The target is the head-tail adaptor protein from Paenibacillus.

Target sequence: MVKTNMIVKVQRHSQRYNENNNPIGDPEFQDVATGVHAFVRYVTGQLRQEEPGLLPTSTHLVRMQNTVRVLRPNDPTLSKPDRIVLNGRPYQVDAIDDIQFPGLYQIQLSEDMR

Starting minibinder sequence: MNLKNGILKLYPFKEEEYDDDEDEMATLGYFENKKAILNAWVMKYEGKFSYFVSVDPVDEIAKSIEVKSMEEAFKLFEKLIKEVQ

This is the structural model for those sequences.
């Protein structure tokens, strides 16, 4: 099994506001964390045999510290799921599992951001 | 340390308990209040231990700071806890 130690970003779709509480432009993905260390595994047929709970659409399985606030995809504050940028490409957060509570998350990512 | 409206949790960690060839992450300390989430933590990668403190302030970009040792991680962690209270 191959784990890759990567530096990733976490991004969130959100509306910015000025000091007078007026919106600045349209909602867009913005960095909420940078320089985040993560162990990344590509989802292969072999990994699916080892991890039966993987979603059919998952392309990556990520472990990282939960002090970086990655919101669950059904969080009511989100208009779109969070995304993680790795190797210059954004991937959608589809599921978050606690491995060490509090402290460590395992996150499932998919391609095809809409 | 006096904690007002915050949660602090510390985890025991010994490098000798991680003596296989598996890469791993572990938490050393976790602190959360209304202003920030802070984490002291360690990464084992290719047999080497690296120590970090992560800072996730409300309304600011979260970041991780690498430090020289576990002692330096706890020093910075405690300093940042005081700063966000």
């Amino acid at each position: 099994m191959v784990k890759t130690n990567m530096i990733v970003k976490v991004q969130r779709h959100s509306q910015r506001y000025n000091e007078n509480n007026n919106p600045i432009g349209d909602p867009e993905f913005q960095d909420v964390a940078t320089g985040v260390h993560a162990f990344v595994r590509y989802v292969t047929g072999q990994l699916r045999q080892e991890e039966p709970g993987l979603l059919p659409t998952s392309t990556h399985l990520v472990r990282m510290q939960n002090t970086v606030r990655v919101l669950r995809p059904n969080d009511p504050t989100l208009s779109k799921p969070d995304r993680i940028v790795l190797n210059g490409r954004p991937y959608q957060v589809d599921a978050i599992d606690d491995i060490q509570f509090p402290g460590l998350y395992q996150i499932q990512l998919s391609e095809d951001m809409r | 340390m006096n904690l007002k409206n915050g949660i602090l949790k510390l985890y025991p960690f010994k490098e000798e308990e991680y003596d296989d060839d598996e890469d791993e992450m572990a938490t050393l300390g976790y602190f959360e209040n209304k202003k920030a989430i802070l984490n002291a933590w360690v990464m084992k990668y290719e047999g080497k231990f690296s120590y970090f403190v992560s800072v996730d302030p409300v309304d600011e970009i979260a970041k991780s700071i690498e430090v020289k040792s576990m002692e330096e991680a706890f020093k910075l962690f405690e300093k940042l806890i005081k700063e966000v209270q």

All structures and outcomes here are computed predictions, judged at the binding interface, rather than measurements.

How does the starting binder respond to K44M + E60S + S64A?

Prediction: Computed binding drops sharply. Binder residues K44, E60 and S64 only graze target F39, V32 and G35, respectively, so their contacts do not explain the drop. The variant cannot be placed reliably on the target, leaving its contacts unknown. The starting design remains the parent, which changes only when a variant beats it.

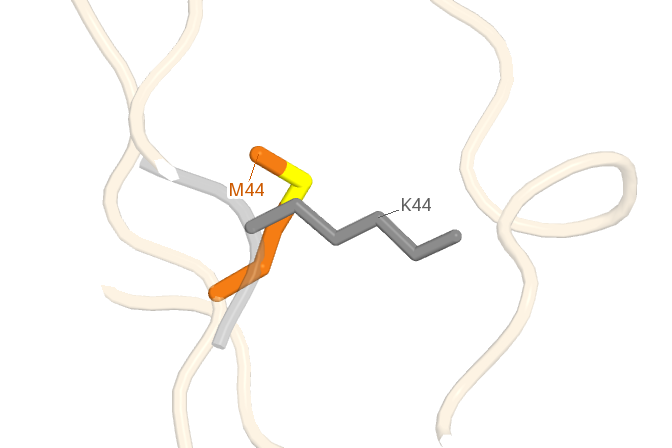
K44M is shown with the old side chain gray and the new one orange; target residues, otherwise blue, are too distant to appear. Dashes in these pictures mark polar contacts in a single prediction; the text goes by what most predictions agree on, which may be fewer bonds.

What does E24D + A62V do?

Prediction: Computed binding is essentially unchanged, so the parent stays. In strand 2, the shorter D24 preserves the salt bridge to target R63. In strand 5, V62 still rests against target A33 but loses the backbone hydrogen bonds to target V32 and T34. New contacts from binder M25 and T27 may compensate.

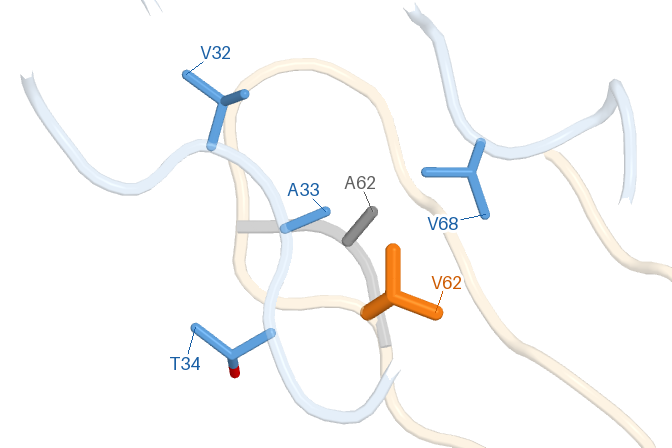
A62V is shown with target V32, A33, T34 and V68.

How does E24Q + S64Q compare with the parent?

Prediction: It far outperforms the parent in silico and replaces it. Q24 gives up the salt bridge to target R63 and merely brushes target F39. In strand 5, where serine hardly reached the target, Q64 lies against target V36 and hydrogen-bonds to the backbone of target H37. Glutamine's longer reach plausibly drives the gain, though neither mutation is tested alone.

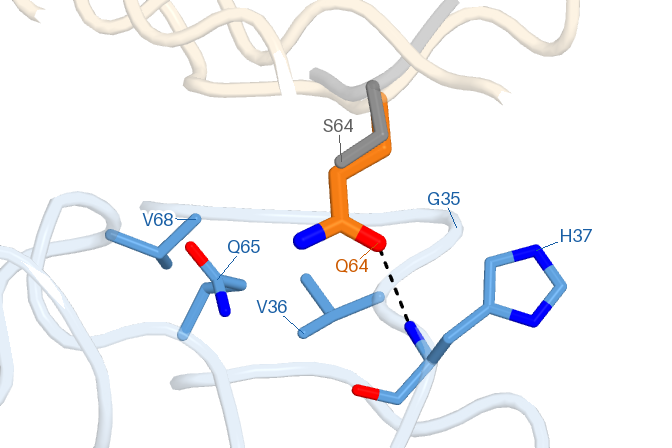
S64Q is shown with target G35, V36, H37, Q65 and V68.

What follows from Y30M + W41N + A62T?

Prediction: The variant is much less likely to bind, by the model, and yields no dependable complex. In the parent, Y30 contacts target T67, F101 and P102, W41 contacts target H37 and Q65, and A62 meets target A33. Removing two broad aromatic surfaces may cost that packing.

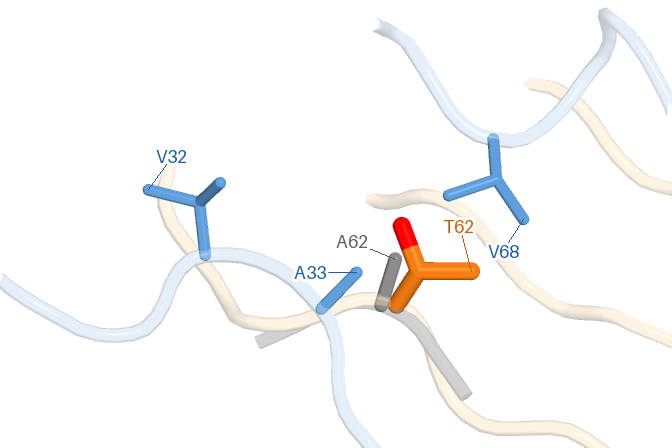
A62T is overlaid on the parent's pose beside target V32, A33 and V68.

What is the effect of K34D + N39E + K63T?

Prediction: These mutations are expected to enhance affinity and are carried forward. In strand 3, E39 keeps asparagine's hydrogen bond to target T67 and adds one to target Q65, probably through its extra length. T63 turns a glancing contact with target T34 into a hydrogen bond to its backbone. Binder loop position 34 has no consistent contact before or after.

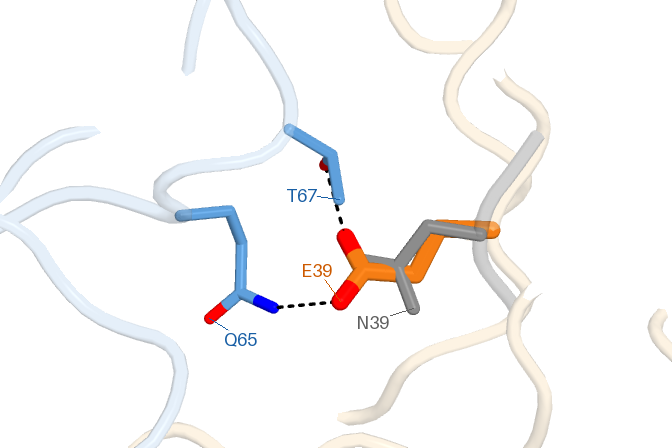
N39E is shown with target Q65 and T67.

How does W41Q + A62W fare?

Prediction: It is far inferior by the score, and its placement is uncertain. It removes the binder ring lying against target H37 and Q65 and puts a bulky one where alanine met target A33. Lost packing, crowding or both could be responsible.

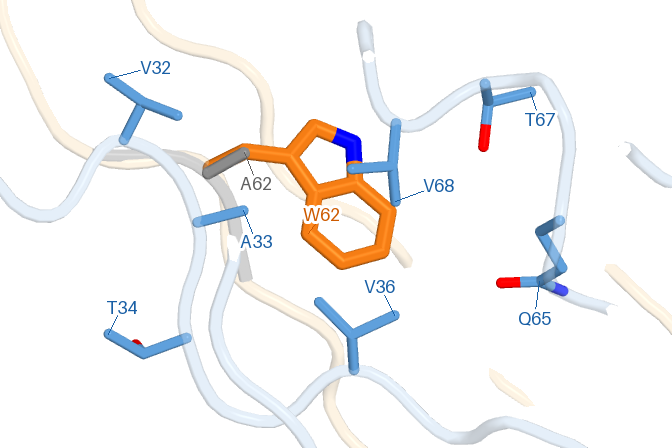
A62W is shown with target residues including V32, A33, T34 and V68.

What happens with D23E + E39P?

Prediction: Computed binding falls steeply, and no reliable arrangement emerges. The parent's loop residue D23 touches target F39, while its E39 hydrogen-bonds to target Q65 and T67. Proline cannot make those side-chain bonds and may also distort strand 3.

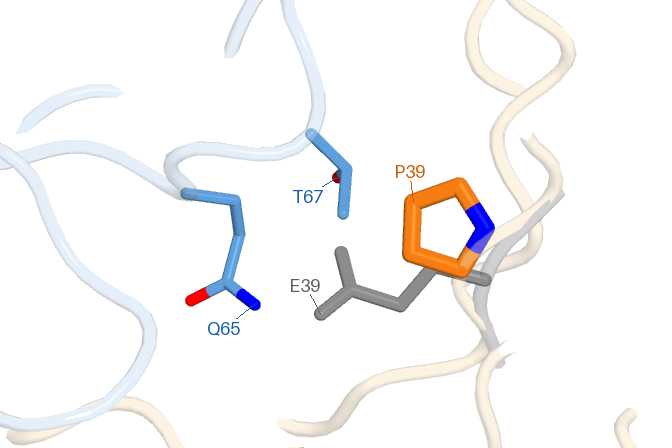
E39P is overlaid on the parent's pose beside target Q65 and T67.

Where does W41S + Q64T stand against the parent?

Prediction: It underperforms badly in silico, with no trustworthy structure of the complex. Both side chains shrink. Serine probably cannot cover target H37 and Q65 as tryptophan does, and threonine may fall short of the target H37 backbone.

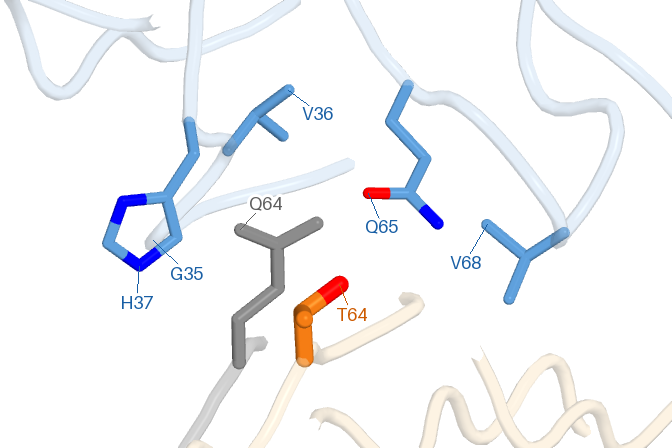
Q64T is shown with target G35, V36, H37, Q65 and V68.

What does Q24E + M25Q + F52W change?

Prediction: Affinity is expected to fall greatly, and the new contacts are unresolved. The parent's M25, in strand 2, nestles among target A38, F39, M64, Q65 and L104, a mostly nonpolar patch that may suit glutamine poorly. E24 restores the starting residue, while W52 enlarges the ring that met target H37.

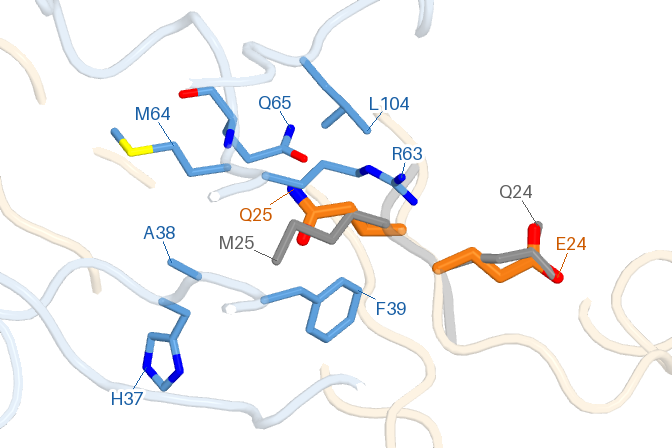
Q24E + M25Q is overlaid on the parent's pose near target A38, F39, R63, M64 and L104.

What comes of D23S + F52W?

Prediction: Binding becomes far less likely, by the model, which finds no convincing fit. In the parent, D23 meets target F39 and F52, in strand 4, meets target H37. A second loss involving W52 suggests limited room there, but the mutation is not isolated.

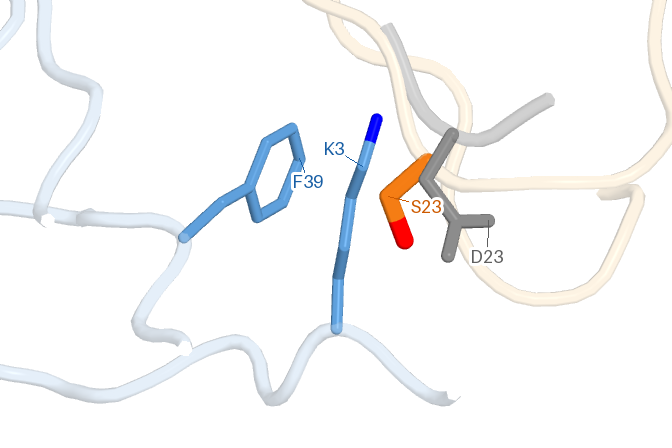
D23S is shown with target K3 and F39.

How does the binder respond to Q24I + I37E + W41Y?

Prediction: By the score it is markedly inferior, with no settled placement. Binder Q24 only skims target F39, but I37E puts a charge where a nonpolar side chain met target T67. Tyrosine, although aromatic, may not replace tryptophan against target H37 and Q65.

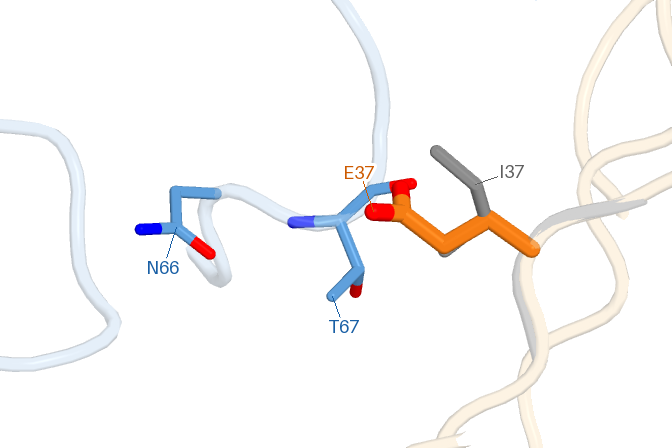
I37E is overlaid on the parent's pose beside target N66 and T67.

What happens with D56N + A62S?

Prediction: Computed binding goes up, and this variant becomes the parent. In strand 4, N56 loses the salt bridge to target R69 and only grazes target T67 and V68. S62 keeps alanine's backbone hydrogen bonds to target V32 and T34 and its contact with target A33. These contacts do not explain the gain.

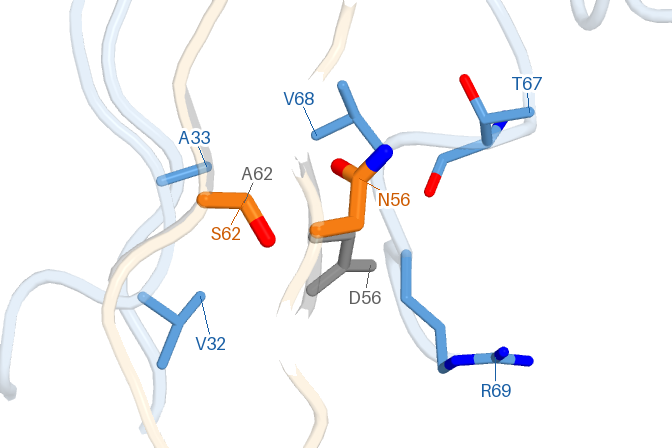
D56N + A62S is shown with target V32, A33, T67, V68 and R69.

How does Y30E + S62L compare?

Prediction: It strongly underperforms in silico. In strand 2, E30 retains little of tyrosine's contact with target T67. L62 keeps the backbone pairing and additionally reaches target V68 and V70, but binder T63 loses its hydrogen bond to target T34. Added nonpolar contact does not guarantee a better design.

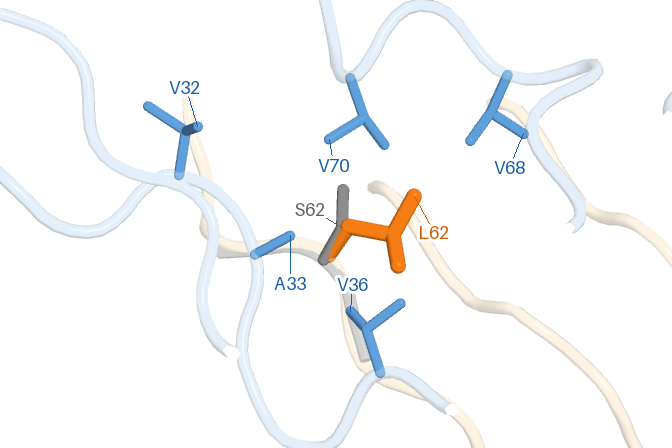
S62L is shown with target V32, A33, V36, V68 and V70.

What is the effect of I61V + S62A + Q64S?

Prediction: The combination is expected to reduce affinity substantially. In the binder's loop, V61 trades target D31 for V32, while A62 keeps its backbone pairing. S64 loses glutamine's hold on target V36 and H37, and binder T63 loses its hydrogen bond. Weaker anchoring of strand 5 is a likely cause.

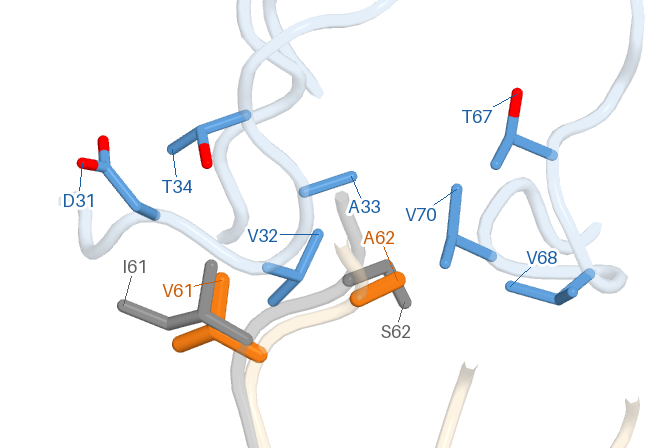
I61V + S62A is shown with target residues including D31, V32, A33 and T34.

What does T27A + E39G + S62A do?

Prediction: Computed binding goes far down. A27 shifts its contact from target P102 to G103, and A62 preserves the backbone pairing. G39 forfeits the hydrogen bonds to target Q65 and T67 and may loosen its strand, while binder T63 also loses its bond. New hydrogen bonds from binder D23, S54 and N56 apparently cannot compensate.

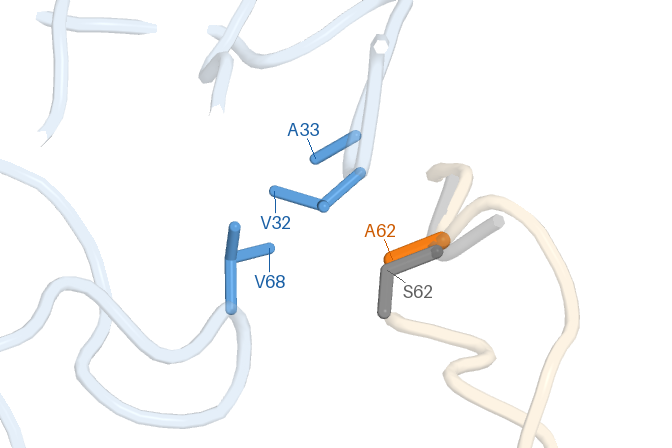
S62A is shown with target V32, A33 and V68.

How does D23Q + F52R + S54D fare?

Prediction: The model rates it much less likely to bind and cannot position it with confidence. The parent's D23 contacts target F39, its F52 contacts target H37, and its S54 brushes target T67. Introducing two charges into strand 4 while removing an aromatic ring may disrupt this face.

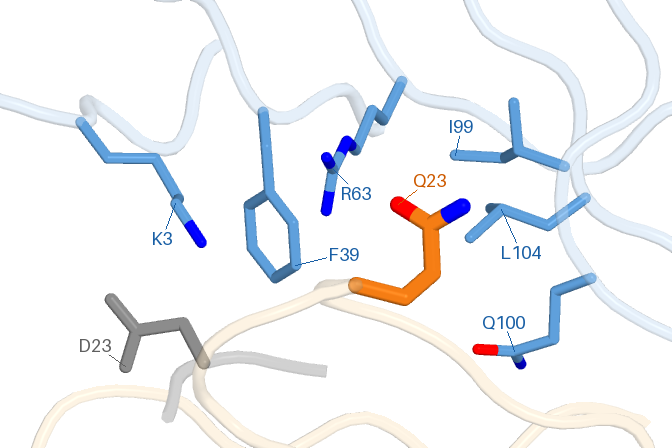
D23Q is overlaid on the parent's pose near target K3, F39 and R63.

What follows from E39H + N56S + Q64R?

Prediction: The variant is greatly inferior by the score, and its binding geometry is unclear. Binder N56 makes little contact, whereas E39 hydrogen-bonds to target Q65 and T67, and binder Q64 to the target H37 backbone. Histidine and arginine are polar too, but their shapes and charge states may not fit these partners.

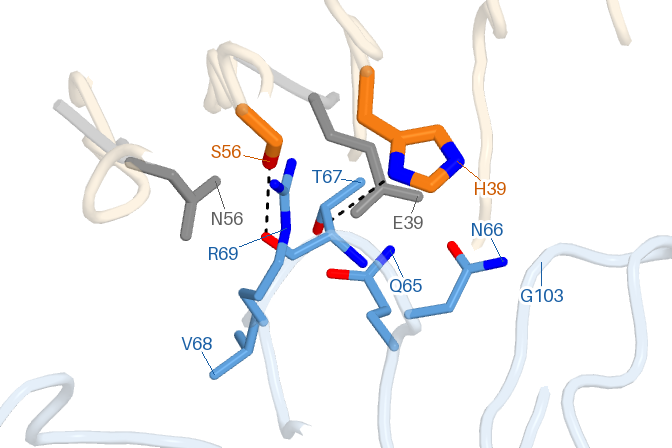
E39H + N56S is shown with target residues including Q65, T67, V68 and R69.

Where does E22P + Q64H stand?

Prediction: A large reduction in affinity is expected, with no dependable complex to inspect. Binder E22 has no lasting target contact in the parent, though proline could reshape its loop. H64 may miss the bond that glutamine makes to the target H37 backbone.

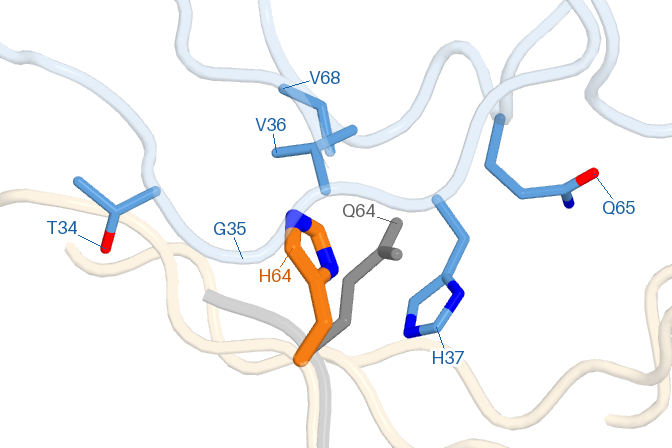
Q64H is overlaid on the parent's pose near target G35, V36 and H37.

What comes of T27V + W41S?

Prediction: It underperforms in silico by a wide margin. V27 touches target P102 just as threonine does. S41 hydrogen-bonds to target Q65 but loses tryptophan's packing against target H37 and Q65. Binder E39 and T63 also lose their bonds to target Q65 and T34, respectively, suggesting that the large ring supports other contacts.

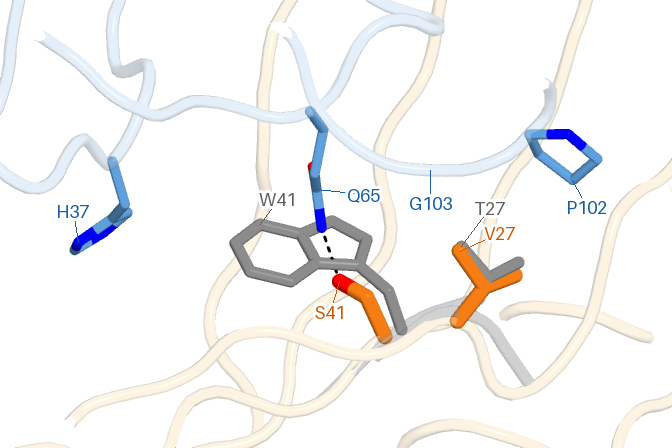
T27V + W41S is shown with target H37, Q65, P102 and G103.

The best design overall carries E24Q + K34D + N39E + D56N + A62S + K63T + S64Q. It far outperforms the starting binder in silico, and its interface is predicted with confidence.

Final sequence: MNLKNGILKLYPFKEEEYDDDEDQMATLGYFENDKAILEAWVMKYEGKFSYFVSVNPVDEISTQIEVKSMEEAFKLFEKLIKEVQ

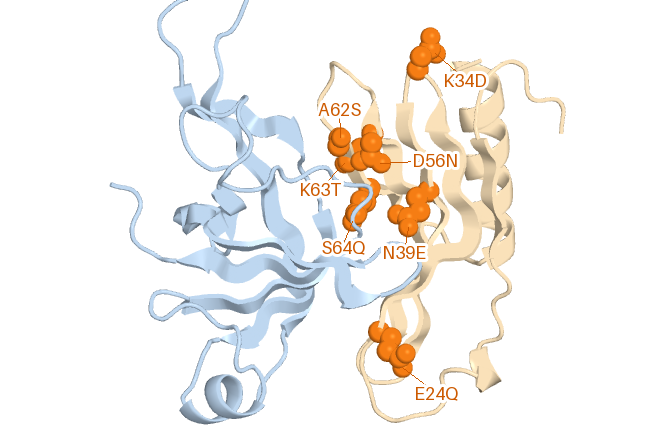
The final complex is shown with the target pale blue, the binder pale orange and side chains that differ from the start as orange spheres.

Against this target, the predictions favor a sheet that combines nonpolar packing with well-placed hydrogen bonds. The packing comes from flexible, nonpolar M25 in the patch around target F39 and L104, aromatic W41 and F52 against target H37, Y30 and I37 against target T67, and M43 and Y45 against target N5 and F39. Long polar side chains suit two binder positions: glutamate at 39, reaching target Q65 and T67, and glutamine at 64, reaching the target H37 backbone. In strand 5, a small residue at 62 pairs with the backbone of target V32 and T34, although valine is tolerated in one variant, and binder T63 adds a hydrogen bond to target T34.

The salt bridges to target R63 and R69 appear dispensable. The predictions disfavor variants that shrink binder W41, replace E39 or Q64, put polar or charged residues at positions 25, 30, 37 or 52, or add much bulk at 52 or 62. Because every variant combines mutations, these preferences for individual positions remain inferences.